Engineer: The target is a Rap1a immunity protein domain-containing protein from Devosia: MRGLALTATLFLVSPVAAEEPSAWQQQKCALYIDAWARALDSIGSDDINYNFLATNENFIASGCTEQIAICPRSNQERDIADLITLVMMNEGAASTFLPFRCPAE

The starting binder is a nanobody: QVQLVESGGGLVQPGGRLRLSCAASGFDFSTYPMQWYRQSPGTERELVAAILPISGISDYGDSVKGRFTISRDNAKTTVYLEMNSLKPEDTATYYCSADVRNPQYWGRGTQVTVSS

The two are predicted to dock like this:
Amino acid sequence: MRGLALTATLFLVSPVAAEEPSAWQQQKCALYIDAWARALDSIGSDDINYNFLATNENFIASGCTEQIAICPRSNQERDIADLITLVMMNEGAASTFLPFRCPAE
Amino acid sequence: QVQLVESGGGLVQPGGRLRLSCAASGFDFSTYPMQWYRQSPGTERELVAAILPISGISDYGDSVKGRFTISRDNAKTTVYLEMNSLKPEDTATYYCSADVRNPQYWGRGTQVTVSS
């Protein structure tokens, strides 16, 4: 009796390759980066928690796609978040693009 | 492959100075935070210093503020730790770390020993 070893080509789903971000997603992140840098320069960072800074820069490094909550707590943090929000929404970004939200207490 | 190679550790007297270097390769160095950690035997690894890629803002552990300075050179893909006014309590293995957002990468460490 001949054994037919049919190699079942089980096409395993490849590890998800990172999709190229859309042109609009790239534009939004470039605008966010510019708004972030200008807000820091304009408002300053003397009363900003390091974690607020780090979380924003990690968001940027993800291509502005990481789904995290960045809760502004100091006056400077809130001013920065408000300025970025205004700039981004004026450029047509949906409010859901922005990472600024605070967990419920 | 991400590689982080620390150097510049050694034996130094109290009040002395050292400069640690961490040569980085295998990732886009200019887009990610860099950090120094340290660990003494029997203790948890602790953050010593961190530096952000865009703002360039640094943060320090309380025990090293005013004595240690972190810096980065994107052209050389290298992060530095200047260590001044060294104390016996600074004796530890010092690790370079890159936060490349899952996973975090680590060097092998360099030993710093502060002893009279």

How does it sit?

Analyst: Mostly with CDR2 against a helical patch. Numbering each chain sequentially, binder L52 packs on target Y50, L53, A54 and E57. Binder I54 and S55 hydrogen-bond to target E57, while binder I57 rests on target L53 and binder D59 on target Y50. At the edge, binder Y32 meets target A61, and binder R101 forms a salt bridge with target E66. These structures and all the binding effects are computed, not measured.

Engineer: Taking that as the reference, is the binder weaker or stronger with T31E+L52H+D99N?

Analyst: Weaker, by prediction. Binder T31 and D99 only graze the target, so putting polar histidine in place of the well-packed L52 is the likeliest cause. No reliable pose emerges to confirm that.

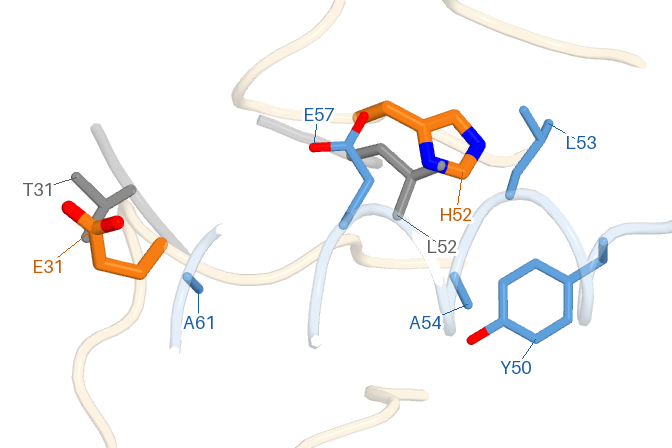
L52H and T31E near target Y50, E57 and A61, with old side chains gray, new ones orange and target residues blue. These views use one predicted model apiece and draw its polar contacts as dashes; some don't hold up in repeat predictions, and the text doesn't count them.

Engineer: What does Y32N+L52D+I57V do to binding?

Analyst: Predicted binding weakens, and the placement becomes uncertain. All three original side chains pack on the target, and aspartate at 52 could also repel target E57.

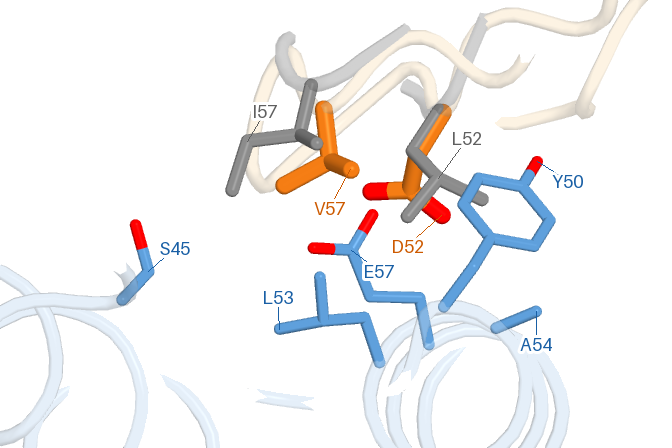
L52D and I57V overlaid on the reference pose, near target Y50, L53 and E57.

Engineer: What's the verdict on P33E?

Analyst: Very favorable: much stronger predicted binding, making this the reference. The proline in CDR1 only brushes target N58, whereas glutamate reaches target Y50, packing on it and hydrogen-bonding, as suits a carboxylate beside a tyrosine hydroxyl. Binder A50 also meets that tyrosine, while binder Y32 leaves target A61.

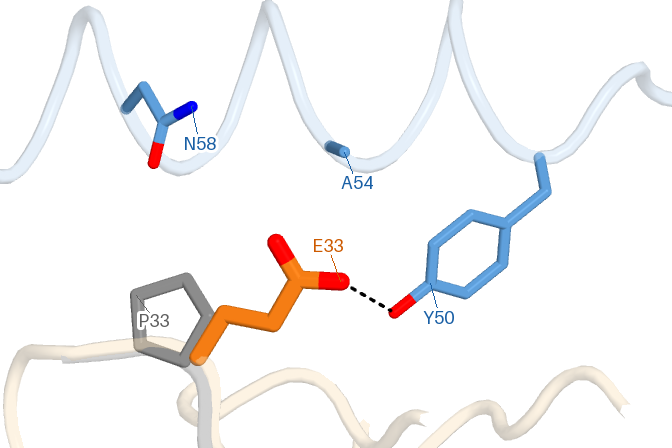
P33E with target Y50, A54 and N58.

Engineer: Would L52K strengthen the grip?

Analyst: No, the predicted grip is far weaker, with no dependable pose. Although target E57 offers an opposite charge nearby, this spot appears to need leucine's nonpolar packing.

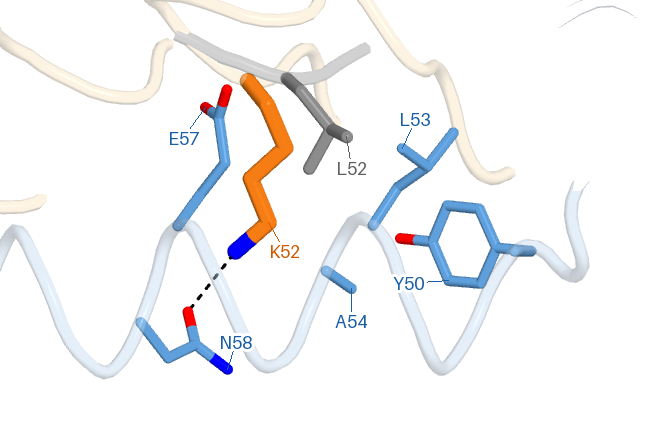
L52K with target Y50, L53, A54 and E57.

Engineer: Weaker or stronger with S55N+I57D+S58R?

Analyst: Much weaker in the model, which cannot place it confidently. It replaces the serine bonding to target E57 and puts a charge where isoleucine covers target L53. Either could hurt.

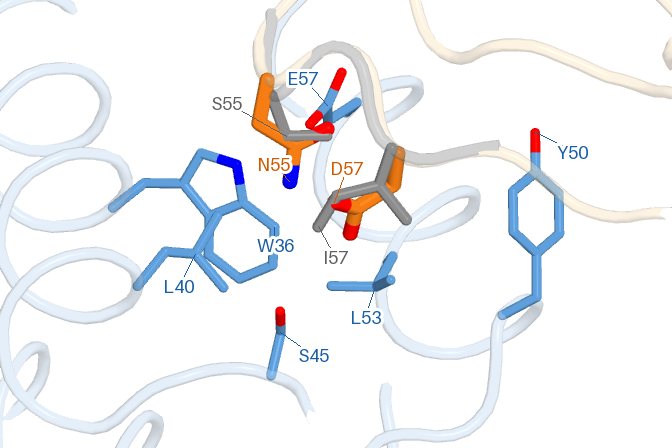
I57D and S55N overlaid on the reference pose, near target L53 and E57.

Engineer: What follows from E33T+L52F+I54R?

Analyst: Computed binding falls sharply, and the pose is unresolved. The side chains gripping target Y50, E57 and I60 change together, so the blame cannot be divided.

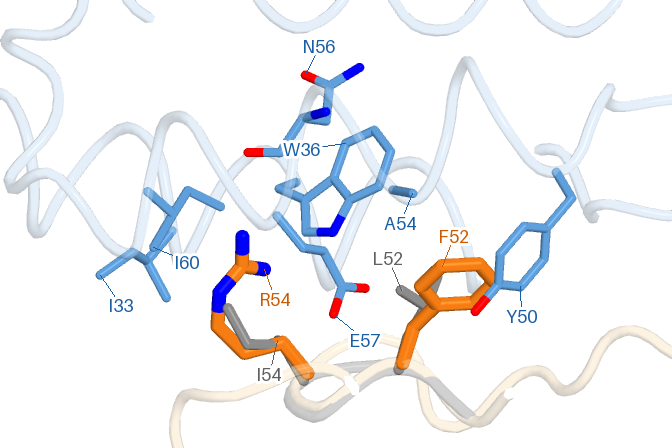
L52F and I54R overlaid on the reference pose, near target Y50, E57 and I60.

Engineer: And the verdict on I51V+I57T+R101H?

Analyst: Unfavorable: weaker predicted binding. Histidine loses the salt bridge to target E66, and binder A50 leaves target Y50, though binder I54 gains target W36. Valine at 51 remains peripheral. Threonine still packs on target L53, but may suit that greasy neighbor less well.

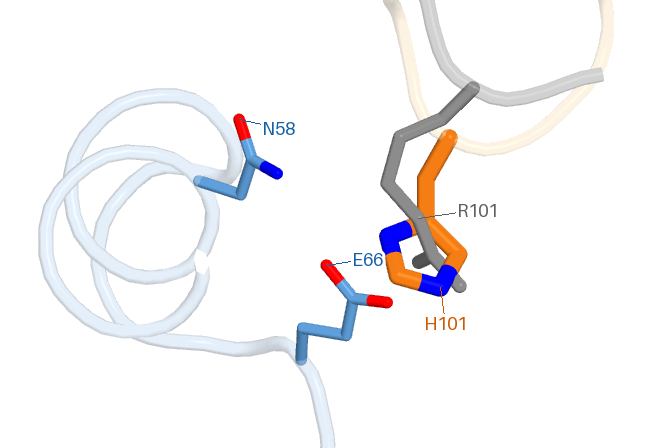
R101H with target N58 and E66.

Engineer: Would L52P+P53A+S58T tighten the hold?

Analyst: No, the expected hold is far weaker, with no convincing pose. Binder P53 and S58 make little contact, but shifting the proline removes L52 and may reshape CDR2.

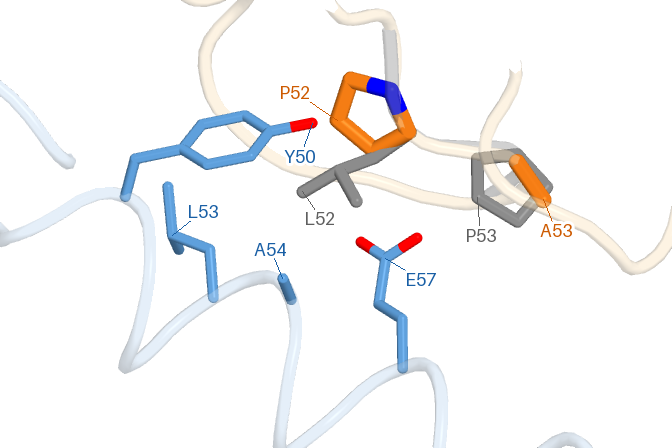
L52P and P53A overlaid on the reference pose, near target Y50 and E57.

Engineer: Is S55Y+S58A+R101Y weaker or stronger?

Analyst: Far weaker as modelled, and its position is unclear. Bulky tyrosines replace the binder's polar partners for target E57 and E66, and the one at 55 may not fit.

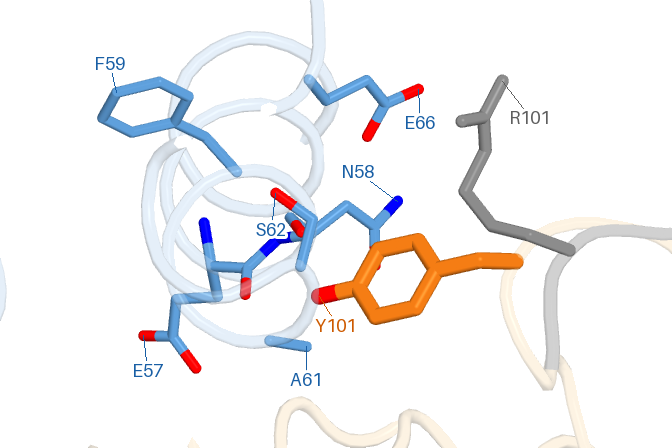
R101Y overlaid on the reference pose, near target N58, S62 and E66.

Engineer: What consequence does Y32I have?

Analyst: Essentially none for predicted binding. Neither side chain holds a lasting contact with the target here, and the reference stays.

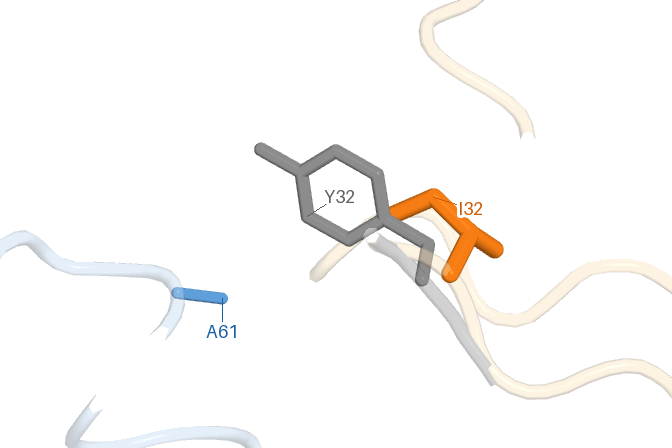
Y32I with target A61.

Engineer: What's the verdict on S55H?

Analyst: Strongly unfavorable in the prediction, with no trustworthy pose. Serine bonds to target E57 through both backbone and hydroxyl, and a larger ring probably cannot keep that geometry.

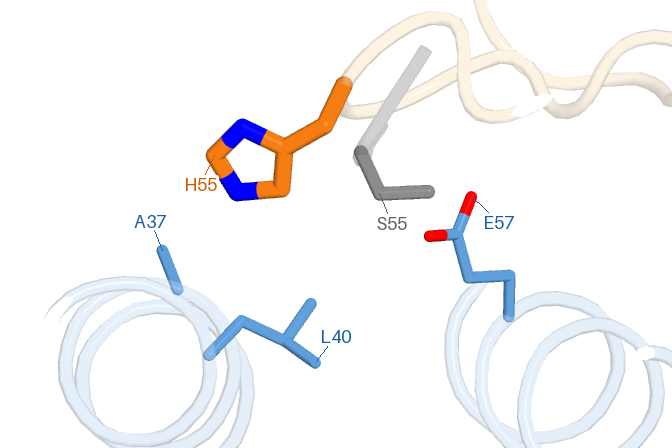
S55H overlaid on the reference pose, near target L40 and E57.

Engineer: Would Y32F+S58A+P103T strengthen the grip?

Analyst: Yes, predicted binding strengthens, and this becomes the reference. Phenylalanine packs on target A61, a nonpolar match, and binder I54 reaches target W36. Binder A58 hardly contacts the target and T103 stays clear, but no mutation can be credited alone. The gain comes despite binder A50 leaving target Y50 and the salt bridge to target E66 breaking.

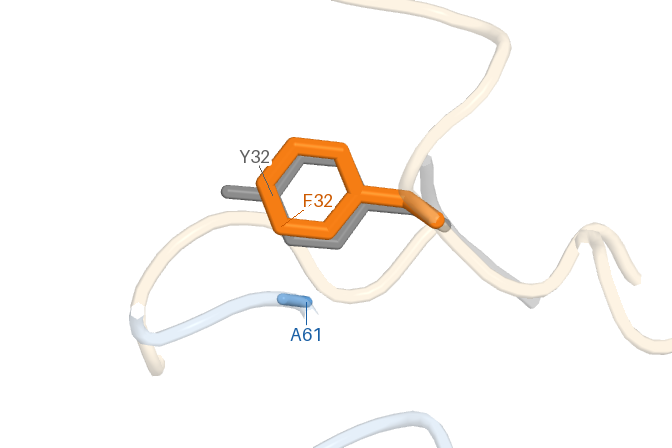
Y32F with target A61.

Engineer: Weaker or stronger with L52Y+S55G+D59T?

Analyst: Much weaker by prediction, without a settled pose. The central leucine, the hydroxyl bonding to target E57 and the aspartate against target Y50 all go at once.

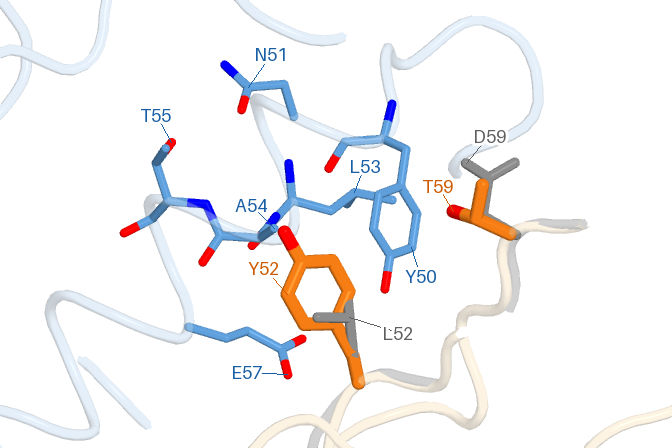
L52Y and D59T overlaid on the reference pose, near target Y50, L53 and E57.

Engineer: How does I54V+A58G+D59L affect binding?

Analyst: Computed binding weakens. The shorter valine keeps target W36 and E57 but no longer reaches target I60, which may be the cost. Leucine at 59 still packs on target Y50, and glycine at 58 stays marginal, though it could loosen the loop.

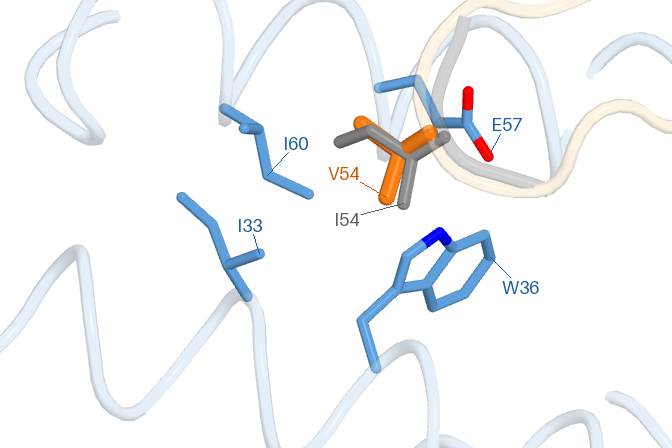
I54V with target W36, E57 and I60.

Engineer: Your verdict on P53A+I57V+A58L?

Analyst: Very unfavorable: much weaker predicted binding. Alanine trades packing on target E57 for a backbone hydrogen bond, valine touches target Y50 as well as L53, and leucine adds little. Binder I54 loses target W36. These contacts hardly explain so large a drop; proline's rigidity may matter.

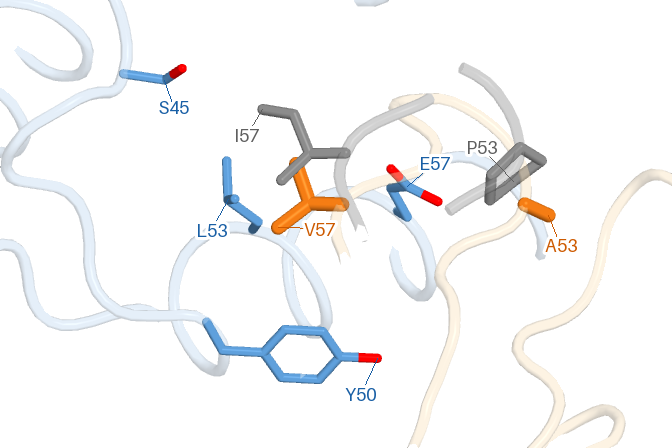
I57V and P53A with target Y50, L53 and E57.

Engineer: Would T31L+P53R+D59M improve the hold?

Analyst: No, the modelled hold is far weaker, and no pose is reliable. Binder T31 is peripheral, but P53 packs on target E57 and D59 on target Y50, and longer replacements may crowd those sites.

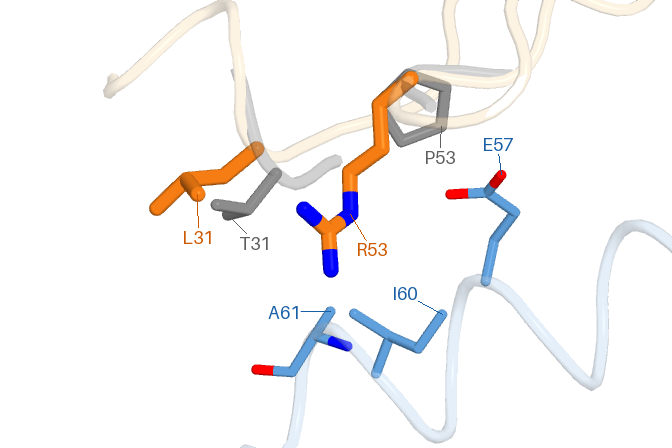
P53R and T31L with target E57, I60 and A61.

Engineer: Weaker or stronger with F32Y+E33P+L52P?

Analyst: Far weaker, the prediction says, with the placement in doubt. Restoring the starting residues in CDR1 removes the glutamate that bonds to target Y50, and proline also replaces the central leucine.

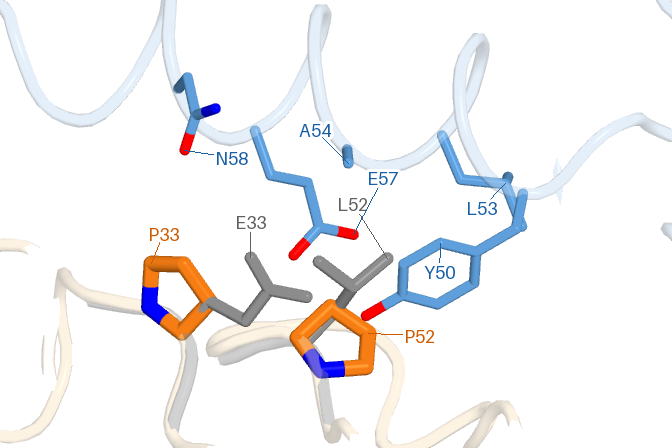
L52P and E33P overlaid on the reference pose, near target Y50, A54 and E57.

Engineer: What does T31K+I54L+R101L do to binding?

Analyst: Predicted binding strengthens, giving a new reference. Leucine at 54 gives up target W36 but keeps the backbone bond to target E57 and packing on E57 and I60. Binder A50 regains target Y50. Binder K31 skims target A61, and L101, replacing an unengaged arginine, skims target A61 and S62. These small shifts leave the source of the gain unclear.

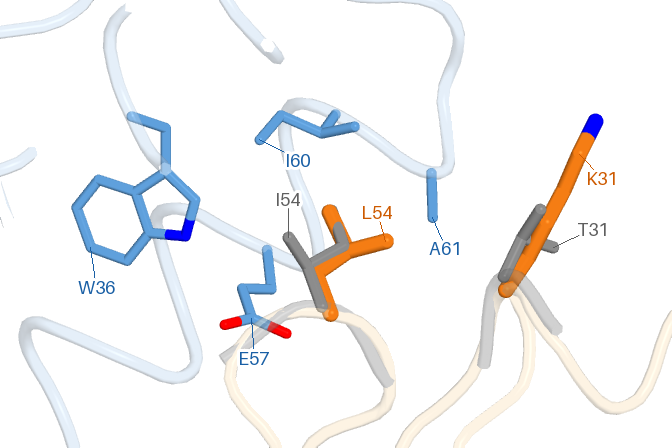
I54L and T31K with target W36, E57, I60 and A61.

Engineer: Which design is best overall?

Analyst: That one, carrying T31K+Y32F+P33E+I54L+S58A+R101L+P103T. Its predicted binding is far stronger than the start's, with moderate confidence in the interface. Its sequence is: QVQLVESGGGLVQPGGRLRLSCAASGFDFSKFEMQWYRQSPGTERELVAAILPLSGIADYGDSVKGRFTISRDNAKTTVYLEMNSLKPEDTATYYCSADVLNTQYWGRGTQVTVSS

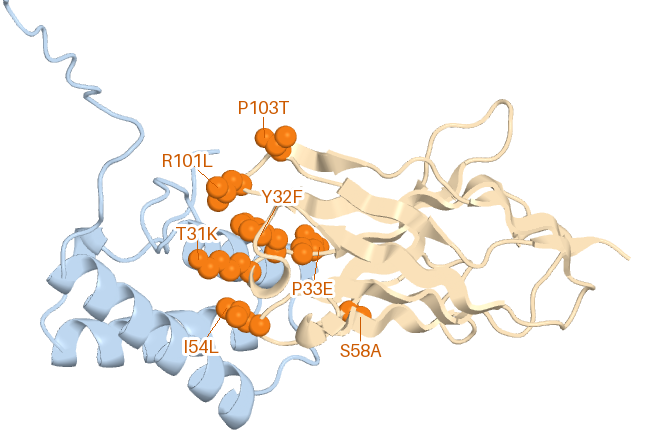
The whole final complex, with the target pale blue, the binder pale orange and side chains differing from the start as orange spheres.

Engineer: So what does this target want?

Analyst: The predictions favor a binder built around target Y50 and E57. Glutamate at binder 33 hydrogen-bonds to that tyrosine, with binder A50 and D59 packing alongside. Leucine at binder 52 spans both target residues, and a small serine at 55 bonds to E57. Nonpolar side chains complete the patch: proline at binder 53, leucine or isoleucine at 54 reaching target I60, isoleucine at 57 on target L53, and phenylalanine at 32 on target A61. The salt bridge to target E66 appears dispensable.

They disfavor charge at binder 52 and bulk at 55, both shown by single mutations. Every design replacing L52, P53, S55, I57 or D59 fares worse in the predictions, though mostly in combinations that leave each mutation's share uncertain.